Target, a nitroreductase family protein from an unclassified Spiroplasma: MNKFDILKEILLARHSWREYDPQKINEQDINEILEVARHSPSAFGSEPWHLIVVSNNKVKQELHPLIWKQKQVLNASHLFLILTNKKNAFTKNSAFLRLRYQTRYQNSDEKFEQLQNKLINYLKKYINDPEEWAKRQAYILLENIILCAFAKGIGTSPMEGFDGADIINYLETNKYIAPNEYNLAVVLTAGYLPKNKELPIKPQSLTYEQLVTKIE

Starting design, an 89-residue minibinder: SEAKKRELERLLTDFRAYLRKNFGKDGDKYVQLVDSLLKALRDAESEEEIKSVAAFLQLVIRAVIREAKRRGMSTEEIEAFLEAARALS

The site centred on a target helix bearing hydrophobic Ala95, Phe96 and Leu99 beside Arg98 and Gln102. The binder covered it with its second and third helices and also reached the target's Asp109, Lys175 and Glu181. All structures and binding effects here were computed, not measured, and may be mistaken. Each trial was compared with the reference, the best design up to that point.

The first trial combined L37W, V53G and F56Y. The binder's Leu37, in helix 2, and Phe56, in helix 3, had rested on the target's Ala95 and Leu99, with Phe56 also meeting Phe96, while binder Val53 grazed Ala95. Adding these mutations was predicted to make binding far weaker. No reliable bound arrangement emerged. Larger rings may have crowded the interface, or glycine may have loosened the helix, but the effects could not be separated.

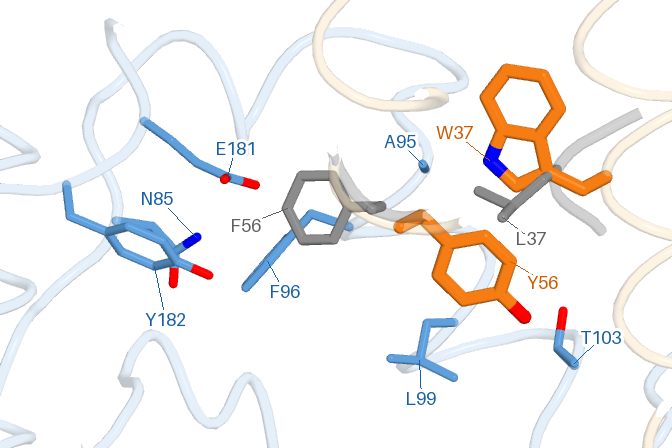
F56Y and L37W near target Ala95, Phe96 and Leu99, with old side chains gray, new ones orange and target residues blue. In every panel, a dashed line is a polar contact in that particular model; some don't hold up in repeat predictions, and the text doesn't count them.

The second trial made L37S alone, replacing the leucine that lay against the target's Ala95 and Leu99. In this variant, the modelled association was much weaker than in the reference. The binder could not be placed with confidence, plausibly because a small polar serine left that hydrophobic surface poorly covered.

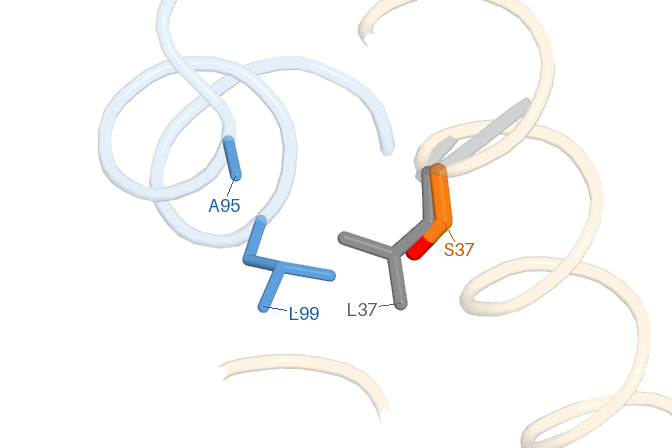
L37S laid onto the earlier design's pose, beside target Ala95 and Leu99.

L59K changed a helix 3 leucine that leaned on the target's His50. The model suggested that this left affinity far lower than before. The binding position became uncertain, and the cost of partly burying a charge was one possible cause.

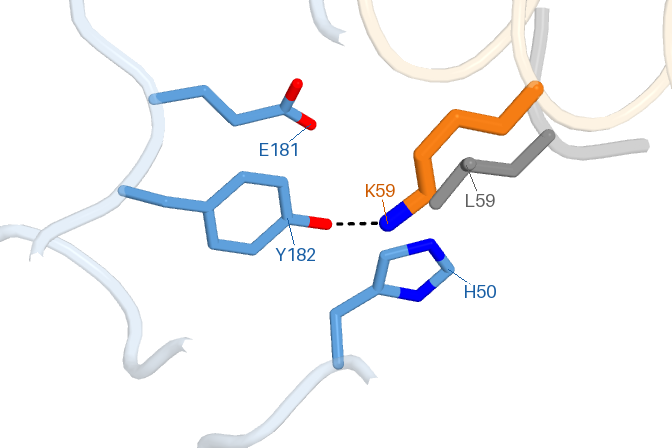
L59K with target His50, Glu181 and Tyr182.

Next came L37W, K39D and S89Y. Besides Leu37, these replaced the binder's Lys39, which lay along target Arg98 and formed a salt bridge with Asp109, and its terminal Ser89, which brushed target Ala178 and Pro179. The prediction was a much worse binder. It had no dependable placement. Aspartate could have repelled Asp109, or tryptophan could have been too bulky, though neither was tested alone.

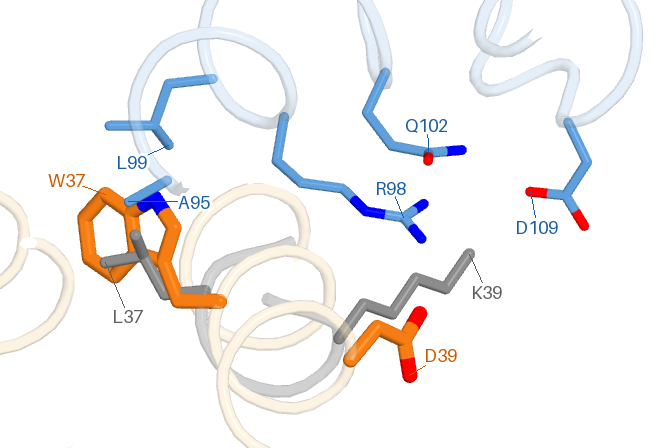
L37W and K39D laid onto the earlier design's pose, near target Ala95, Arg98, Leu99 and Asp109.

R42M removed a positive charge in binder helix 2 that sat close to the target's Arg98. It left the computed hold on the target about as it was, and was not kept. Methionine made no lasting contact, so any repulsion between the two arginines had probably mattered little.

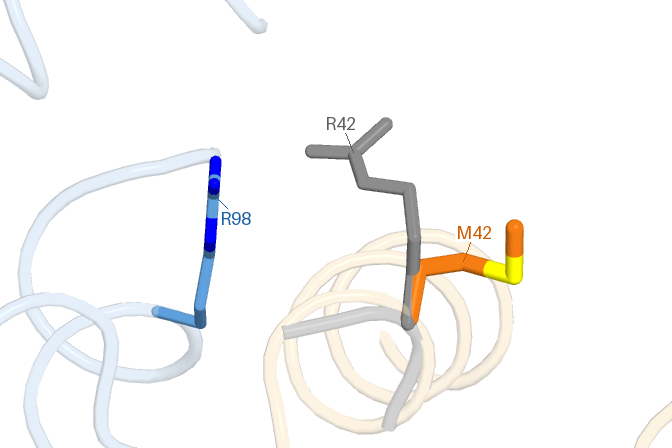
R42M beside target Arg98.

The sixth trial joined Q32E, K39T and S89R. The binder's Gln32 had skimmed target Thr103, Lys39 had paired with Asp109, and Ser89 had lightly met Ala178 and Pro179. Together the mutations were expected to weaken binding greatly. No convincing complex was found. Losing the lysine's salt bridge was again a candidate cause, confounded by the other changes.

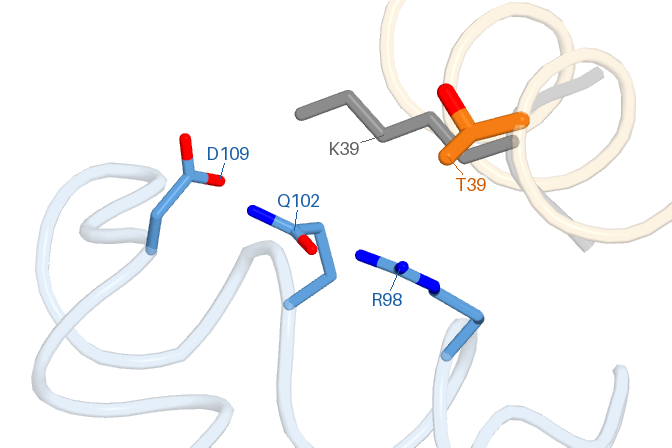
K39T laid onto the earlier design's pose, with target Arg98, Gln102 and Asp109.

E48W replaced a helix 3 glutamate that hydrogen-bonded to the target's Asn88. In this variant, predicted binding was far weaker than in the reference. Tryptophan still lay against Asn88 but made no hydrogen bond, suggesting that bulk was a poor substitute for a polar partner there.

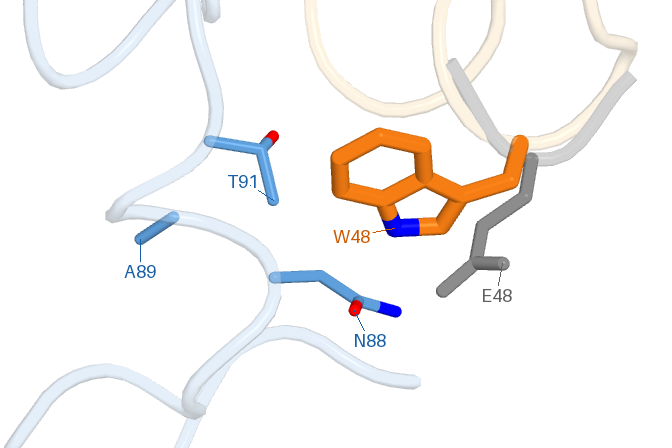
E48W near target Asn88, Ala89 and Thr91.

F56H exchanged the binder ring seated on the target's Ala95, Phe96 and Leu99. The model put affinity higher than before, and this design became the reference. Histidine kept those contacts, although binder Leu59 eased away from target His50 and binder Arg62 lost its hydrogen bond to the backbone of target Lys175. A smaller, more polar ring may have suited a patch bordered by the target's Asn85 and Glu181, but the contacts alone did not explain the gain.

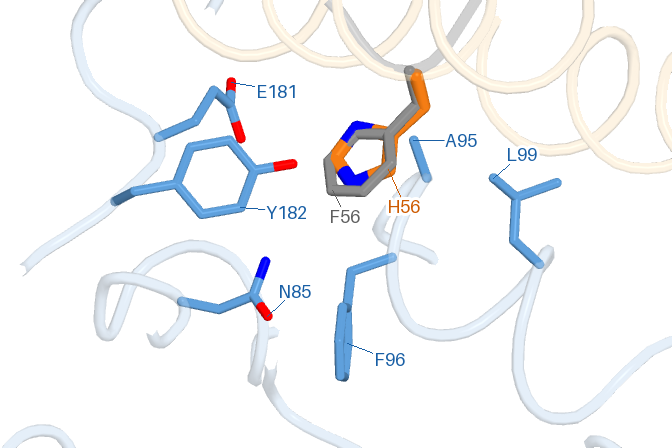
F56H among target Asn85, Ala95, Phe96, Leu99 and Glu181.

A40D altered a helix 2 alanine tucked against the target's Ala95 and Arg98. The result was a far worse binder by prediction. Despite the prospect of pairing with Arg98, no trustworthy pose appeared; the space was probably too tight for a carboxylate.

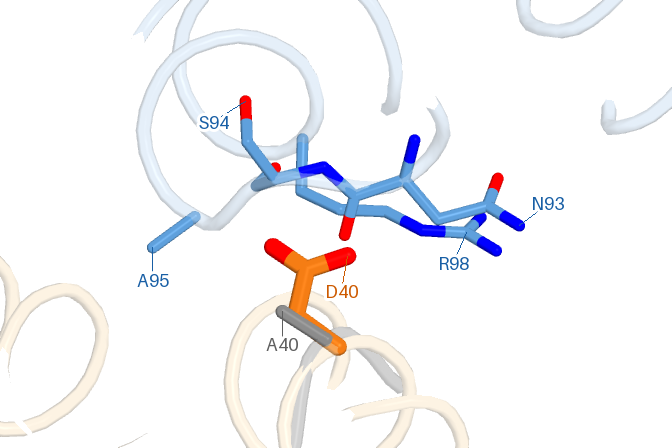
A40D laid onto the earlier design's pose, near target Asn93, Ala95 and Arg98.

S36A, a turn earlier on that helix, took the hydroxyl from a serine touching the target's Arg98 and Gln102. It tightened the modelled hold and joined F56H in the reference. Alanine touched the same residues, so the benefit may have come from its greater helix preference or from no longer burying a hydroxyl.

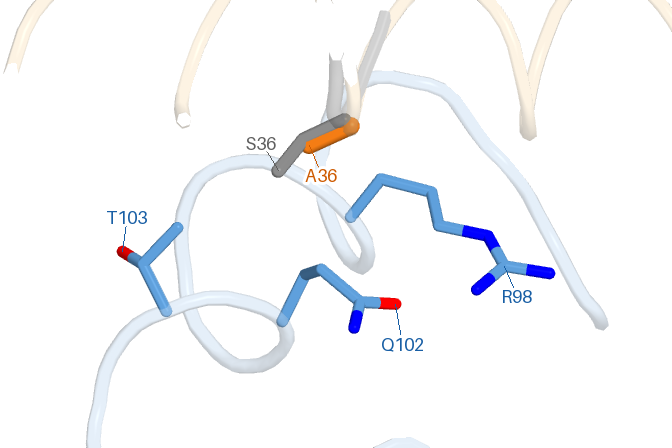
S36A with target Arg98, Gln102 and Thr103.

T75I changed a helix 4 threonine that had no persistent contact with the target. Adding it was predicted to make little difference to binding, and the reference stood. Isoleucine also stayed clear of the target. Binder Arg62 regained its bond to the target's Lys175 backbone, without evident benefit.

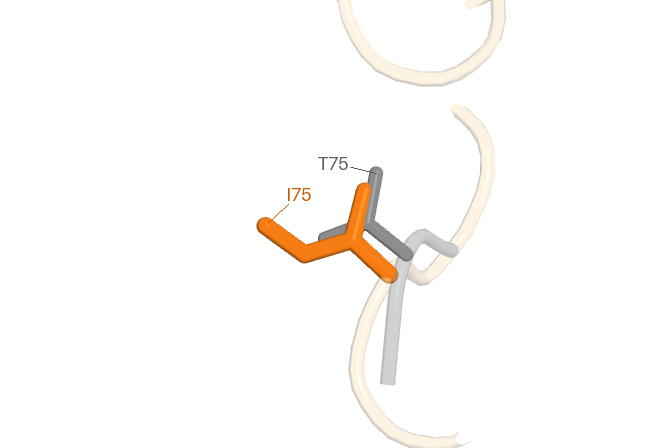
T75I, with no target residue close enough to draw.

The twelfth trial combined K39Y, V53Y and L59H. The binder's Lys39 had bridged to target Asp109, Val53 had started out near Ala95, and Leu59 by then only grazed His50 and Tyr182. In this variant, computed binding was much weaker than in the reference. The complex was left uncertain. The new rings may have been hard to accommodate, and the salt bridge was no longer possible.

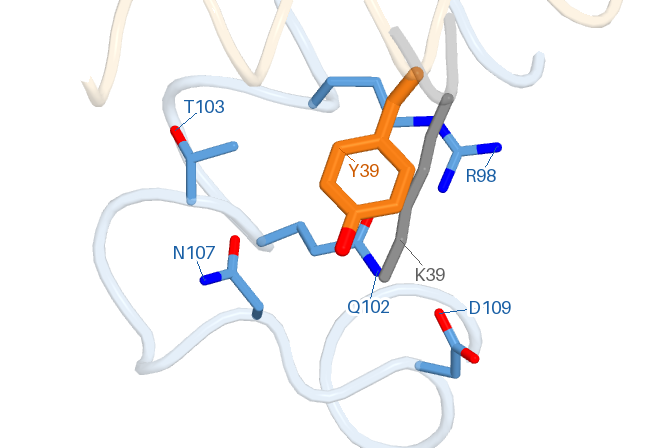
K39Y near target Arg98, Gln102 and Asp109.

K4R replaced a helix 1 lysine lying away from the target. The model suggested that affinity stayed about where it was, and the mutation was dropped. Arginine found no target partner either, consistent with a conservative change outside the interface.

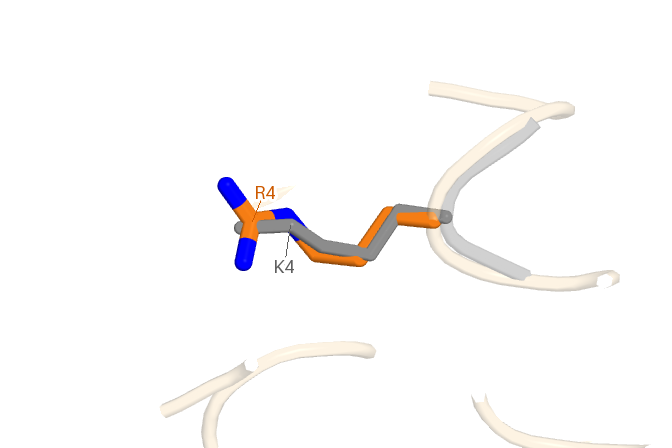
K4R, with no target residue within drawing range.

L33Q, L59I and R86Q came together. The binder's Leu33, in helix 2, had rested on target Leu99, Leu59 had brushed His50 and Tyr182, and Arg86, in helix 4, had by then only a glancing contact with Lys175. The prediction was a better binder, and all three mutations entered the reference. Gln33 stayed on Leu99, which Ile59 now reached as binder Leu37 let go of it. Gln86 lay against Lys175 and hydrogen-bonded to its backbone, and binder Arg62 recovered its own bond there. The rearranged packing and backbone bonding may both have helped, but no single mutation could be credited.

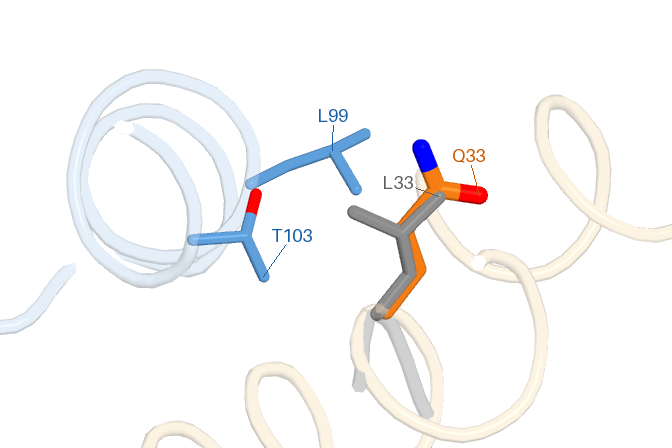
L33Q beside target Leu99 and Thr103.

The next trial made R42K, V53L and I59A. The binder's Arg42 had been near target Arg98, while Val53 now sat against Ala95 and Ile59 against Leu99. These mutations left the predicted hold far looser. No credible docking remained. Since position 42 had tolerated methionine, crowding by Leu53 or lost packing at Ala59 seemed the likelier cause.

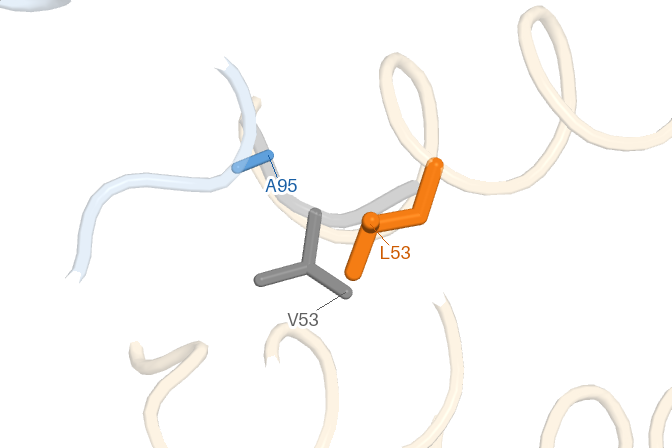
V53L beside target Ala95.

A36Y, R42E and S89W replaced the binder alanine against target Arg98 and Gln102, the arginine near Arg98, and the serine skimming Ala178 and Pro179. Adding them was expected to make binding much weaker, and they were not kept. Yet Tyr36 retained the alanine's contacts, reached target Thr103 and hydrogen-bonded to the Gln102 backbone. The binder's Trp89 settled on Ala178 and Pro179, its Gln33 bonded to Thr103, and Glu42 found no steady partner. These contacts did not explain the loss, though strain from tyrosine at a snug position was possible.

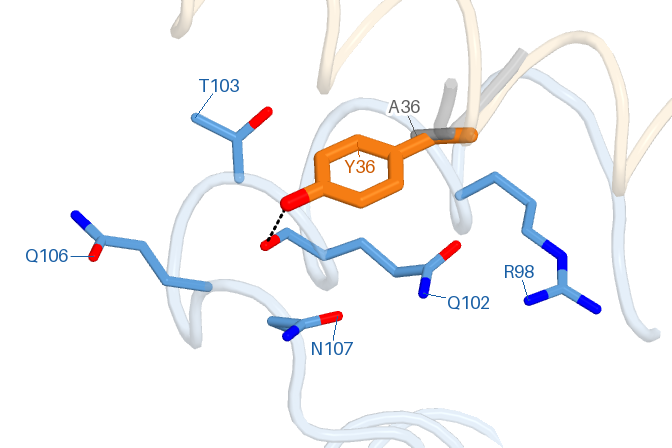
A36Y with target Arg98, Gln102 and Thr103.

The best design overall carried L33Q, S36A, F56H, L59I and R86Q, and was predicted to bind far better than the start, with a confidently modelled interface.

Final design: SEAKKRELERLLTDFRAYLRKNFGKDGDKYVQQVDALLKALRDAESEEEIKSVAAHLQIVIRAVIREAKRRGMSTEEIEAFLEAAQALS

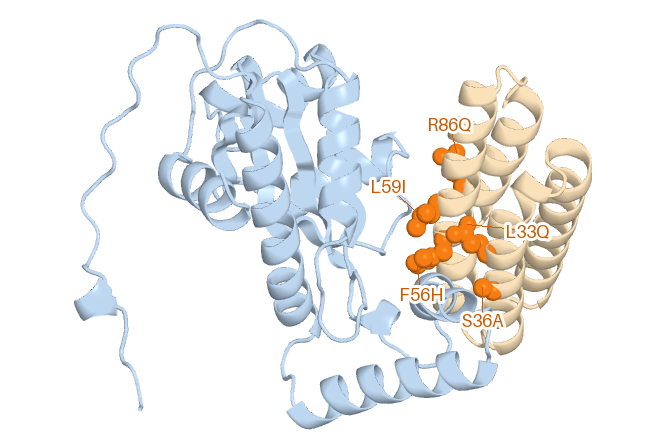
The whole final complex, with the target pale blue, the binder pale orange and side chains that differ from the start as orange spheres.

The predictions favored a close fit of modest side chains around the target's Ala95, Arg98 and Leu99. On binder helix 2, that meant alanine at 36 and 40 and leucine at 37, flanked by salt bridges from Lys39 to target Asp109 and from Asp43 to target Arg98. On helix 3, it meant histidine over phenylalanine at 56 and, on evidence from combined mutations, valine at 53 and isoleucine at 59. Glutamines at 33 and 86 were favored as a set with that isoleucine. Hydrogen bonds from binder Ser52 to target Glu181, and from Arg62 and Gln86 to the Lys175 backbone, completed the rim, while binder positions 4, 42 and 75 tolerated the single changes tried.

The predictions disfavored serine at 37, aspartate at 40, lysine at 59 and tryptophan at 48. They also went against every combination that removed Lys39 or put a large aromatic at 36, 37 or 53, even when it added contacts.